The target is an O-methyltransferase from Actinomycetes: MTEKATPRDVDALLDRTLVGDDPALAEALRASEAAGLPSIAVSAQQGKFLNLLATATGAKRILEVGTLGGYSTIWLARAVGAGGAVVTLEYEPKHAEVAKANLERAGVADRVQVHVAPP

The starting binder is an 87-residue minibinder: GARMVMLVRFEDGGYQSAYLLIEDENGDYYLINFKRKAEDAEDDDEEWIEAIIESLSSPEDYDGEANDVYPEARELLEELLEELRSQ

The site combines an exposed target strand, Arg61 to Val65, with a helix bearing Phe49, Leu50 and Leu53 and a stretch around His115. The binder's third strand pairs with that target strand, flanked by its other strands, helices and a loop. Every complex here is modelled, and every outcome is a prediction rather than a measurement. Each mutant is built on and compared with the template, the best design so far.

## Mutant 1

If Y19W + E60D were the only difference from the template, would predicted binding remain the same? Yes, about the same. On binder strand 2, Trp19 keeps tyrosine's contacts with target Phe49 and Leu50 and also reaches Gln46. Binder position 60 only grazes target Pro118 with either acid. Neither substitution is kept.

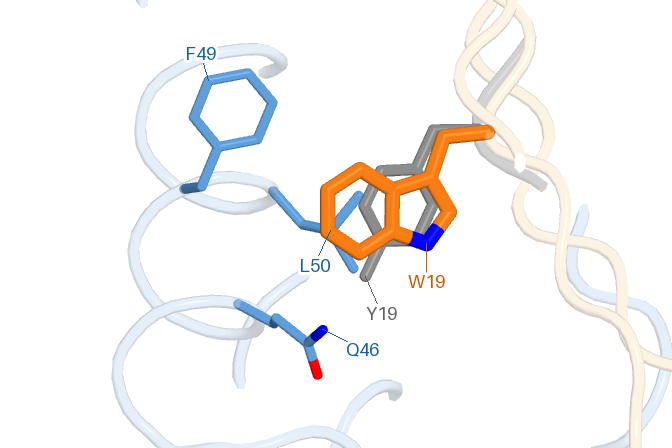
Y19W beside target Gln46, Phe49 and Leu50, with the old side chain gray, the new one orange and target residues blue. Here and below, any dashes link polar atoms that lie close in one sampled model; only those that persist from model to model count as bonds in the text.

## Mutant 2

What is the expected affinity change for D28E + A66E? None to speak of, so the template stays. Binder Glu28 loses aspartate's faint contact with target Arg61. In the binder's loop, Ala66 rests against target His115, whereas Glu66 just brushes Gln113. Both old contacts appear dispensable.

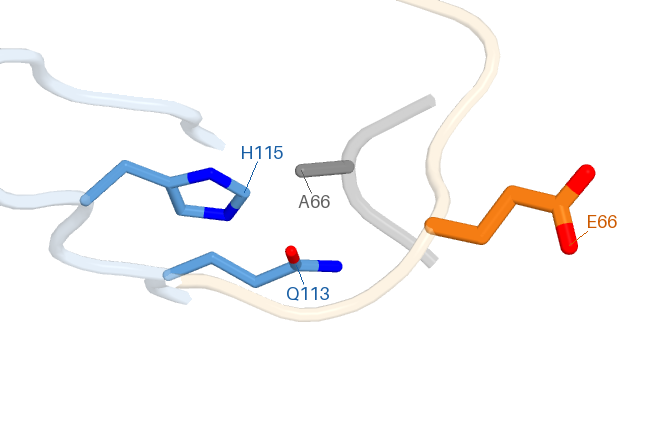
A66E with target Gln113 and His115.

## Mutant 3

Assume Y19W + Y62E were introduced. Is binding predicted to drop? No, it is predicted to stay level, and the template stands. Binder Trp19 again adds target Gln46, while loop residue Glu62 gives up tyrosine's packing against target Leu89 and His115. Either that ring matters little here, or the changes offset each other.

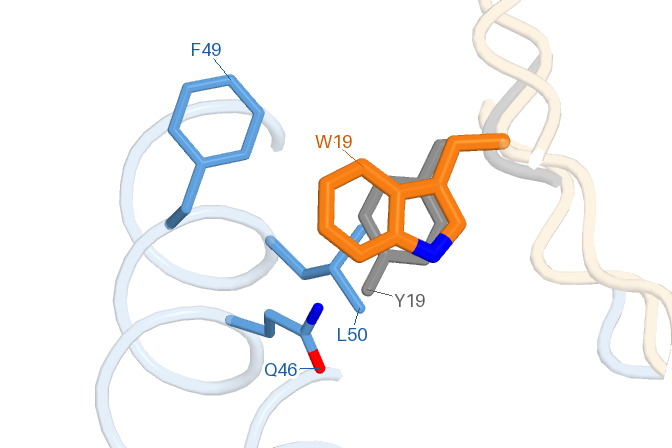
Y19W with target Gln46, Phe49 and Leu50.

## Mutant 4

Is E65I + E72M favourable or unfavourable for predicted binding? Strongly unfavourable. In the binder's loop, Ile65 trades a faint touch on target Gln113 for packing against Arg61, Ala85 and Val87. On helix 2, however, uncharged Met72 cannot keep glutamate's salt bridge to target Arg61. Binder Asp68 forms one instead, apparently without making up for the disturbance.

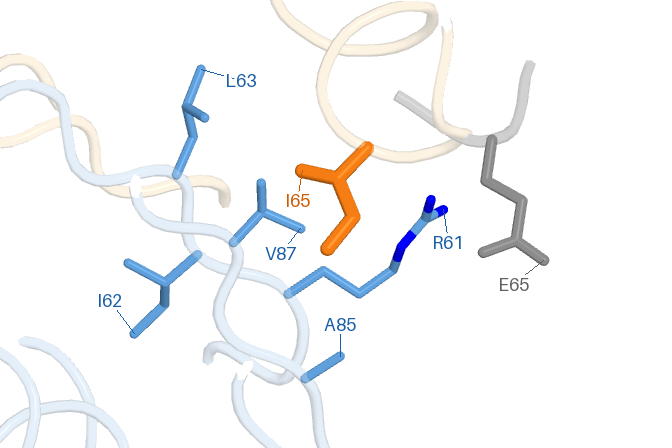
E65I with target Arg61, Ile62, Leu63, Ala85 and Val87, the old binder overlaid on the new pose.

## Mutant 5

Does Y15R + S55D damage the interface? Yes, predicted binding suffers badly. On binder strand 2, Tyr15 skims target Pro38, while Arg15 lies against Ile40. On helix 1, Ser55 packs against target Val65, which Asp55 hardly reaches. A charge beside that nonpolar side chain may be costly.

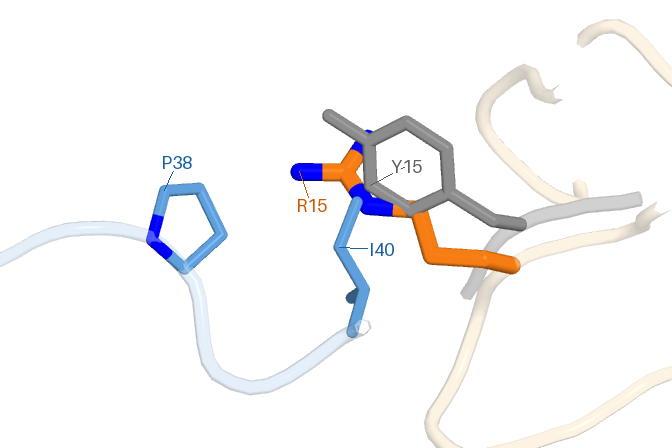
Y15R with target Pro38 and Ile40.

## Mutant 6

With L31V + I32V as the only difference, would predicted binding be unchanged? No, it would fall sharply. Both substitutions shorten side chains on the binder's pairing strand. Val31 still touches target Ile62 but loses leucine's contact with Ala54 and its backbone hydrogen bond to Arg61. Binder Val32 retreats from target Leu63. The centre of the interface probably loosens.

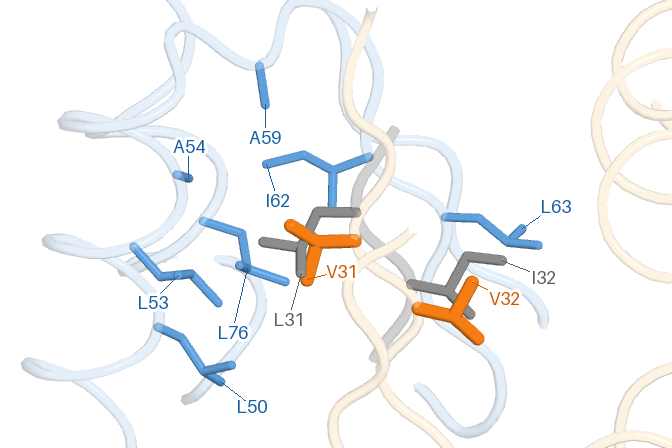
L31V + I32V with target residues including Ala54, Ile62 and Leu63.

## Mutant 7

How is affinity expected to change with L31M + L56F? It decreases greatly. Binder Met31 adds target Leu53 to leucine's contacts but loses the backbone bond to Arg61. On helix 1, Phe56 keeps target Leu63 and adds Leu89. Extra contacts need not mean a better fit: the longer or bulkier side chains may strain the strand pairing.

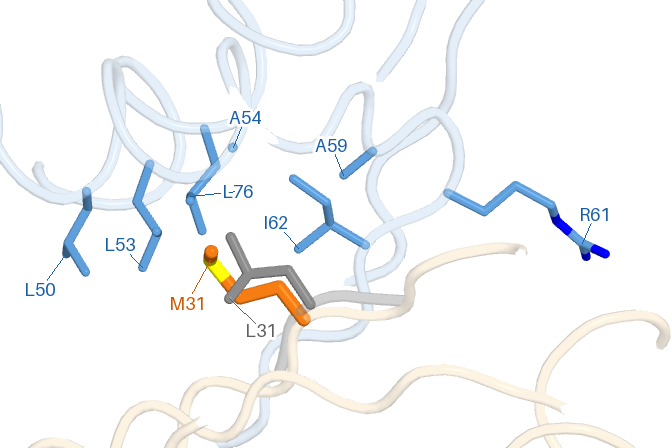
L31M with target residues including Leu53, Ala54, Arg61 and Ile62.

## Mutant 8

Suppose L31M + K35L + A66E + A73K were introduced. Is binding predicted to drop? Yes, steeply. Binder Met31 again lacks the backbone bond to target Arg61. Further along strand 3, Leu35 touches target Gly66 and Leu68 but cannot make lysine's salt bridge to Glu64 or hydrogen bond to Ser72. Binder Glu66 leaves target His115, while Lys73 on helix 2 gains contacts with target Arg61, Ile62 and Leu63. The lost polar bonds are plausible causes.

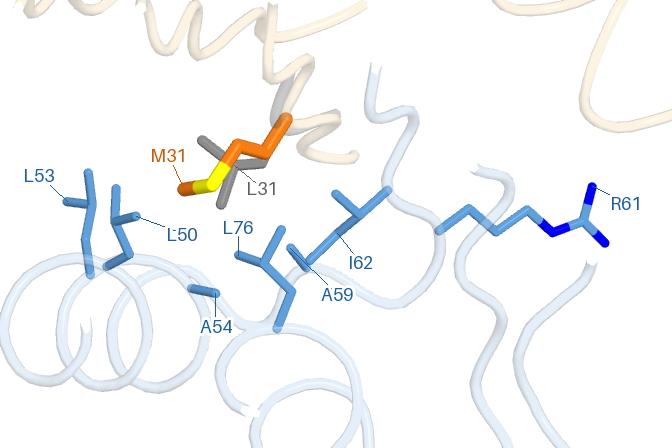
L31M amid target residues including Leu50, Leu53, Arg61 and Ile62.

## Mutant 9

Is D24N + L56K predicted to be favourable or unfavourable? Very unfavourable. On binder strand 2, neutral Asn24 forfeits aspartate's salt bridge to target Arg61. Binder Lys56 abandons target Leu63, a nonpolar partner better suited to leucine. Either loss could be responsible.

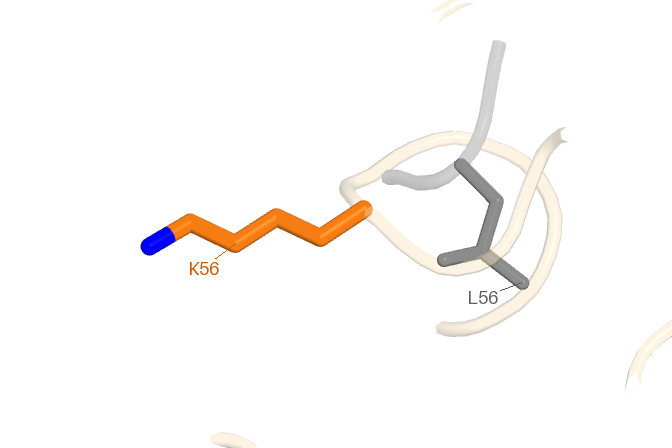
L56K, the old binder overlaid on the new pose, with no target residue near enough to draw.

## Mutant 10

Would Y30F + K37E harm the interface? No, it likely benefits predicted binding, and this mutant becomes the template. On binder strand 3, Phe30 lacks tyrosine's hydroxyl, keeping target Arg61 and Leu63 but losing Ile62. Binder position 37 makes no lasting contact with either charge. The contacts do not explain the gain.

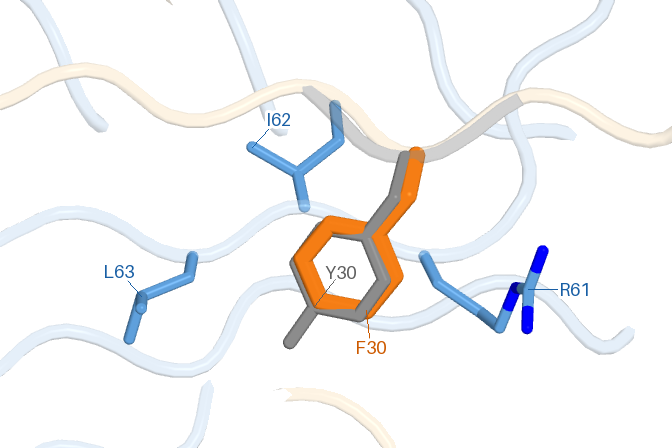
Y30F with target Arg61, Ile62 and Leu63.

## Mutant 11

If only F10M + D28Y + F34V + I52M were changed, would predicted binding stay the same? No, it would decrease markedly. On binder strand 1, Met10 sits closer to target Gln46 than phenylalanine does. Binder Tyr28 and Met52 lose faint contacts with target Arg61 and Leu63, respectively. On the pairing strand, small Val34 scarcely reaches target Val65, which phenylalanine covers. That lost packing is a reasonable suspect.

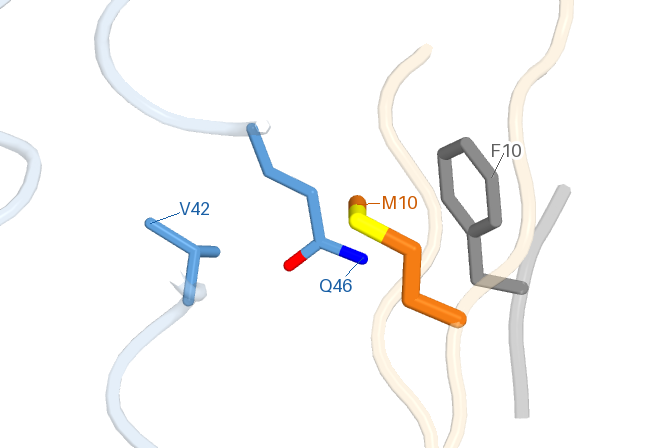
F10M with target Val42 and Gln46.

## Mutant 12

What affinity change is expected for L31E + I52M? A large decrease. Binder Glu31 hydrogen-bonds to target Thr57 but places a charge against nonpolar Ala54 and Ile62, and it too loses the backbone bond to Arg61. Binder Met52 again leaves target Leu63. Every replacement for binder Leu31 has accompanied a large predicted loss, though never alone, suggesting that leucine's particular shape matters.

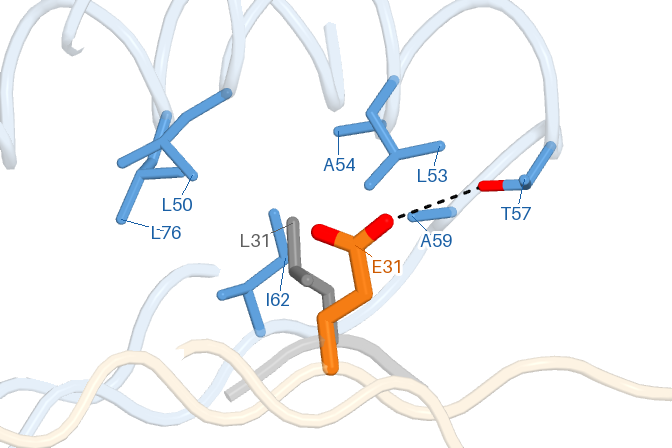
L31E with target residues including Ala54, Thr57 and Ile62.

## Mutant 13

Assume Y15R + E60H were introduced. Is binding predicted to fall? No, it is predicted to rise, making this the template. In the current template, binder Tyr15 packs against target Ile40 and Glu60 against Pro118. Arg15 merely skims target Pro38 and Leu68, and His60 skims Pro118. The gain may be indirect: binder Phe30 now meets target Ile62, Asn33 meets Leu50, and Lys35 regains its salt bridge to Glu64. Y15R's presence here points to S55D as the likelier problem in mutant 5.

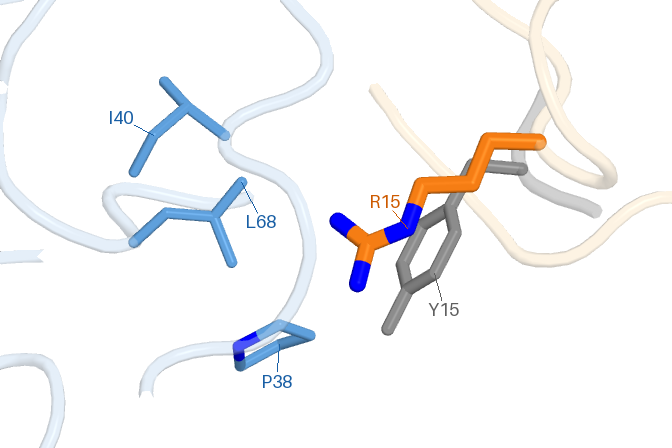
Y15R with target Pro38, Ile40 and Leu68.

## Mutant 14

Is D12Q + Y62W + D63L + V69T favourable for predicted binding? No, strongly unfavourable. Binder Gln12, like aspartate, makes only glancing contacts around target Ala41. In the binder's loop, Trp62 covers much the same patch as tyrosine, and Thr69 shifts from target Leu89 and His115 to Arg61 and Val87. Binder Leu63 loses all of aspartate's hydrogen bonds to target His115 and the Val116 backbone, which may unfasten the loop.

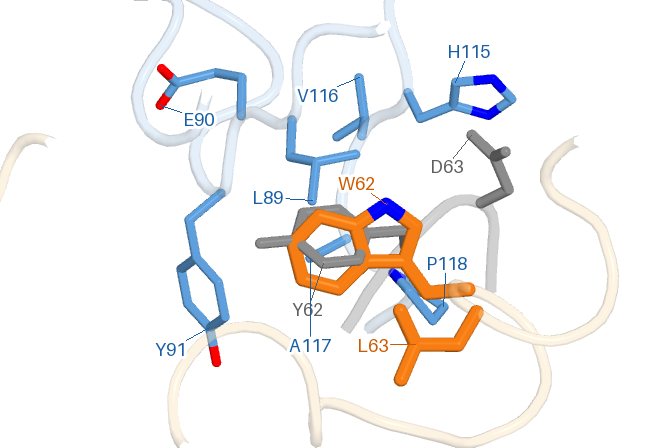
Y62W + D63L with target residues including Leu89, His115 and Val116.

## Mutant 15

Does L56R + D61E hurt the interface? Yes, predicted binding suffers greatly. On binder helix 1, Arg56 leaves target Leu63 for Val65, and Glu61 loses aspartate's contact with target Tyr91 and backbone bond to Ala117. Phenylalanine, lysine and arginine at binder position 56 have all accompanied large losses, so both size and nonpolar character may count.

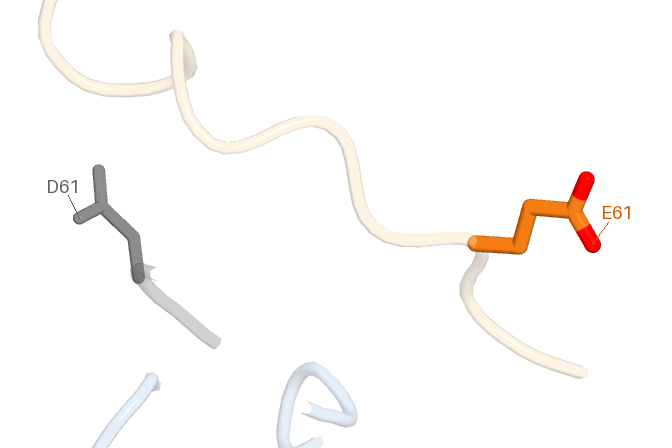
D61E, the old binder overlaid on the new pose, with no target residue within drawing range.

## Mutant 16

If Y19W + D28E + I32V + P59A were the only difference, would predicted binding remain the same? No, it would increase, and all these substitutions enter the template. Binder Trp19 adds target Gln46, Glu28 still grazes Arg61, and Val32 keeps Leu63. On helix 1, Ala59 reaches target Leu89, where proline has no stable contact. P59A is a tempting explanation, since Y19W and D28E appeared in neutral mutants, but it is never tested alone. The tolerance of Val32 casts further suspicion on L31V in mutant 6.

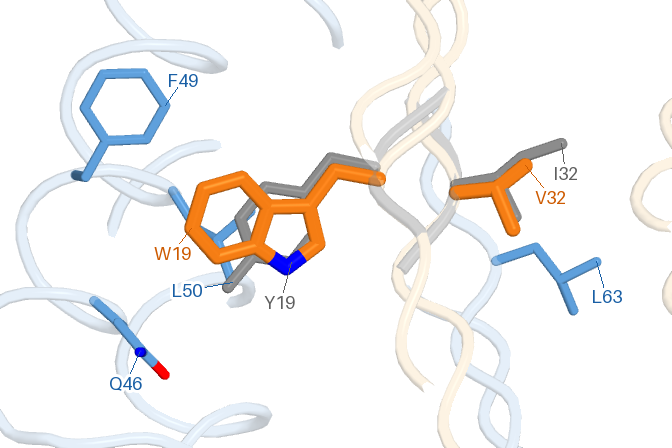
Y19W + I32V with target Gln46, Phe49, Leu50 and Leu63.

## Mutant 17

What is the expected effect of E65L + V69Y on affinity? A large decrease. Binder position 65 stays clear of the target with either residue. Binder Tyr69 moves from valine's partner, target His115, to Val87, and binder Asp63 loses its backbone pairing with target Val116. The bulky ring may displace the loop.

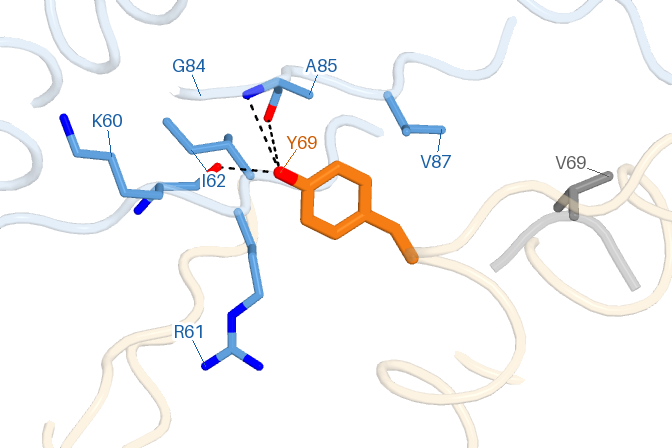
V69Y with target residues including Arg61, Ile62 and Val87, the old binder overlaid on the new pose.

## Mutant 18

Suppose M6R + V69Y were introduced. Is binding predicted to drop? Yes, though less steeply than in mutant 17. On binder strand 1, charged Arg6 loses methionine's nonpolar contact with target Leu53. Binder Tyr69 this time keeps target His115 and adds Leu89 and Ala117, while binder Ala59 loses Leu89. Lost packing and a crowded loop could both contribute.

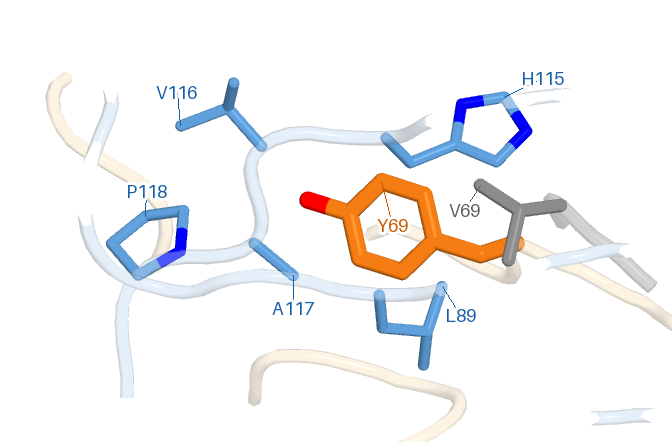
V69Y with target Leu89 and His115 through Pro118.

## What the target wants

The best design is mutant 16, which carries Y15R + Y19W + D28E + Y30F + I32V + K37E + P59A + E60H and is predicted to bind far better than the start: GARMVMLVRFEDGGRQSAWLLIEDENGEYFLVNFKREAEDAEDDDEEWIEAIIESLSSAHDYDGEANDVYPEARELLEELLEELRSQ

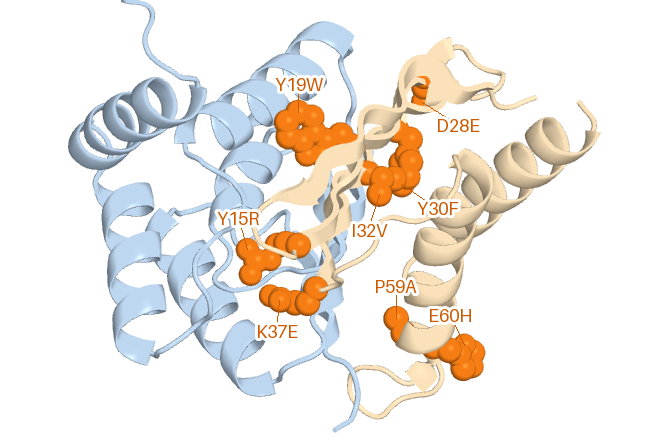
The final complex, with the target pale blue, the binder pale orange and side chains that differ from the start as orange spheres.

Because substitutions always came in groups, preferences at single positions remain inferences. The predictions favour a binder strand whose positions 31, 33 and 35 pair with the backbone of target Arg61, Leu63 and Val65. They favour nonpolar cover over this strand from binder Phe30, Leu31, valine or isoleucine at 32, Phe34 and Leu56. Against the target helix, they favour binder Met6 and an aromatic ring at 19.

The favoured polar partners are binder Asp24 and Glu72 for target Arg61, binder Asn33 and Lys35 for target Glu64 and Ser72, and binder Asp63 for target His115 and Val116. Binder positions 15, 28, 37 and 60 look more permissive. The predictions argue against replacing binder Leu31, adding charge at 6, 55 or 56, adding bulk at 56 or 69, and trading those polar bonds for extra packing.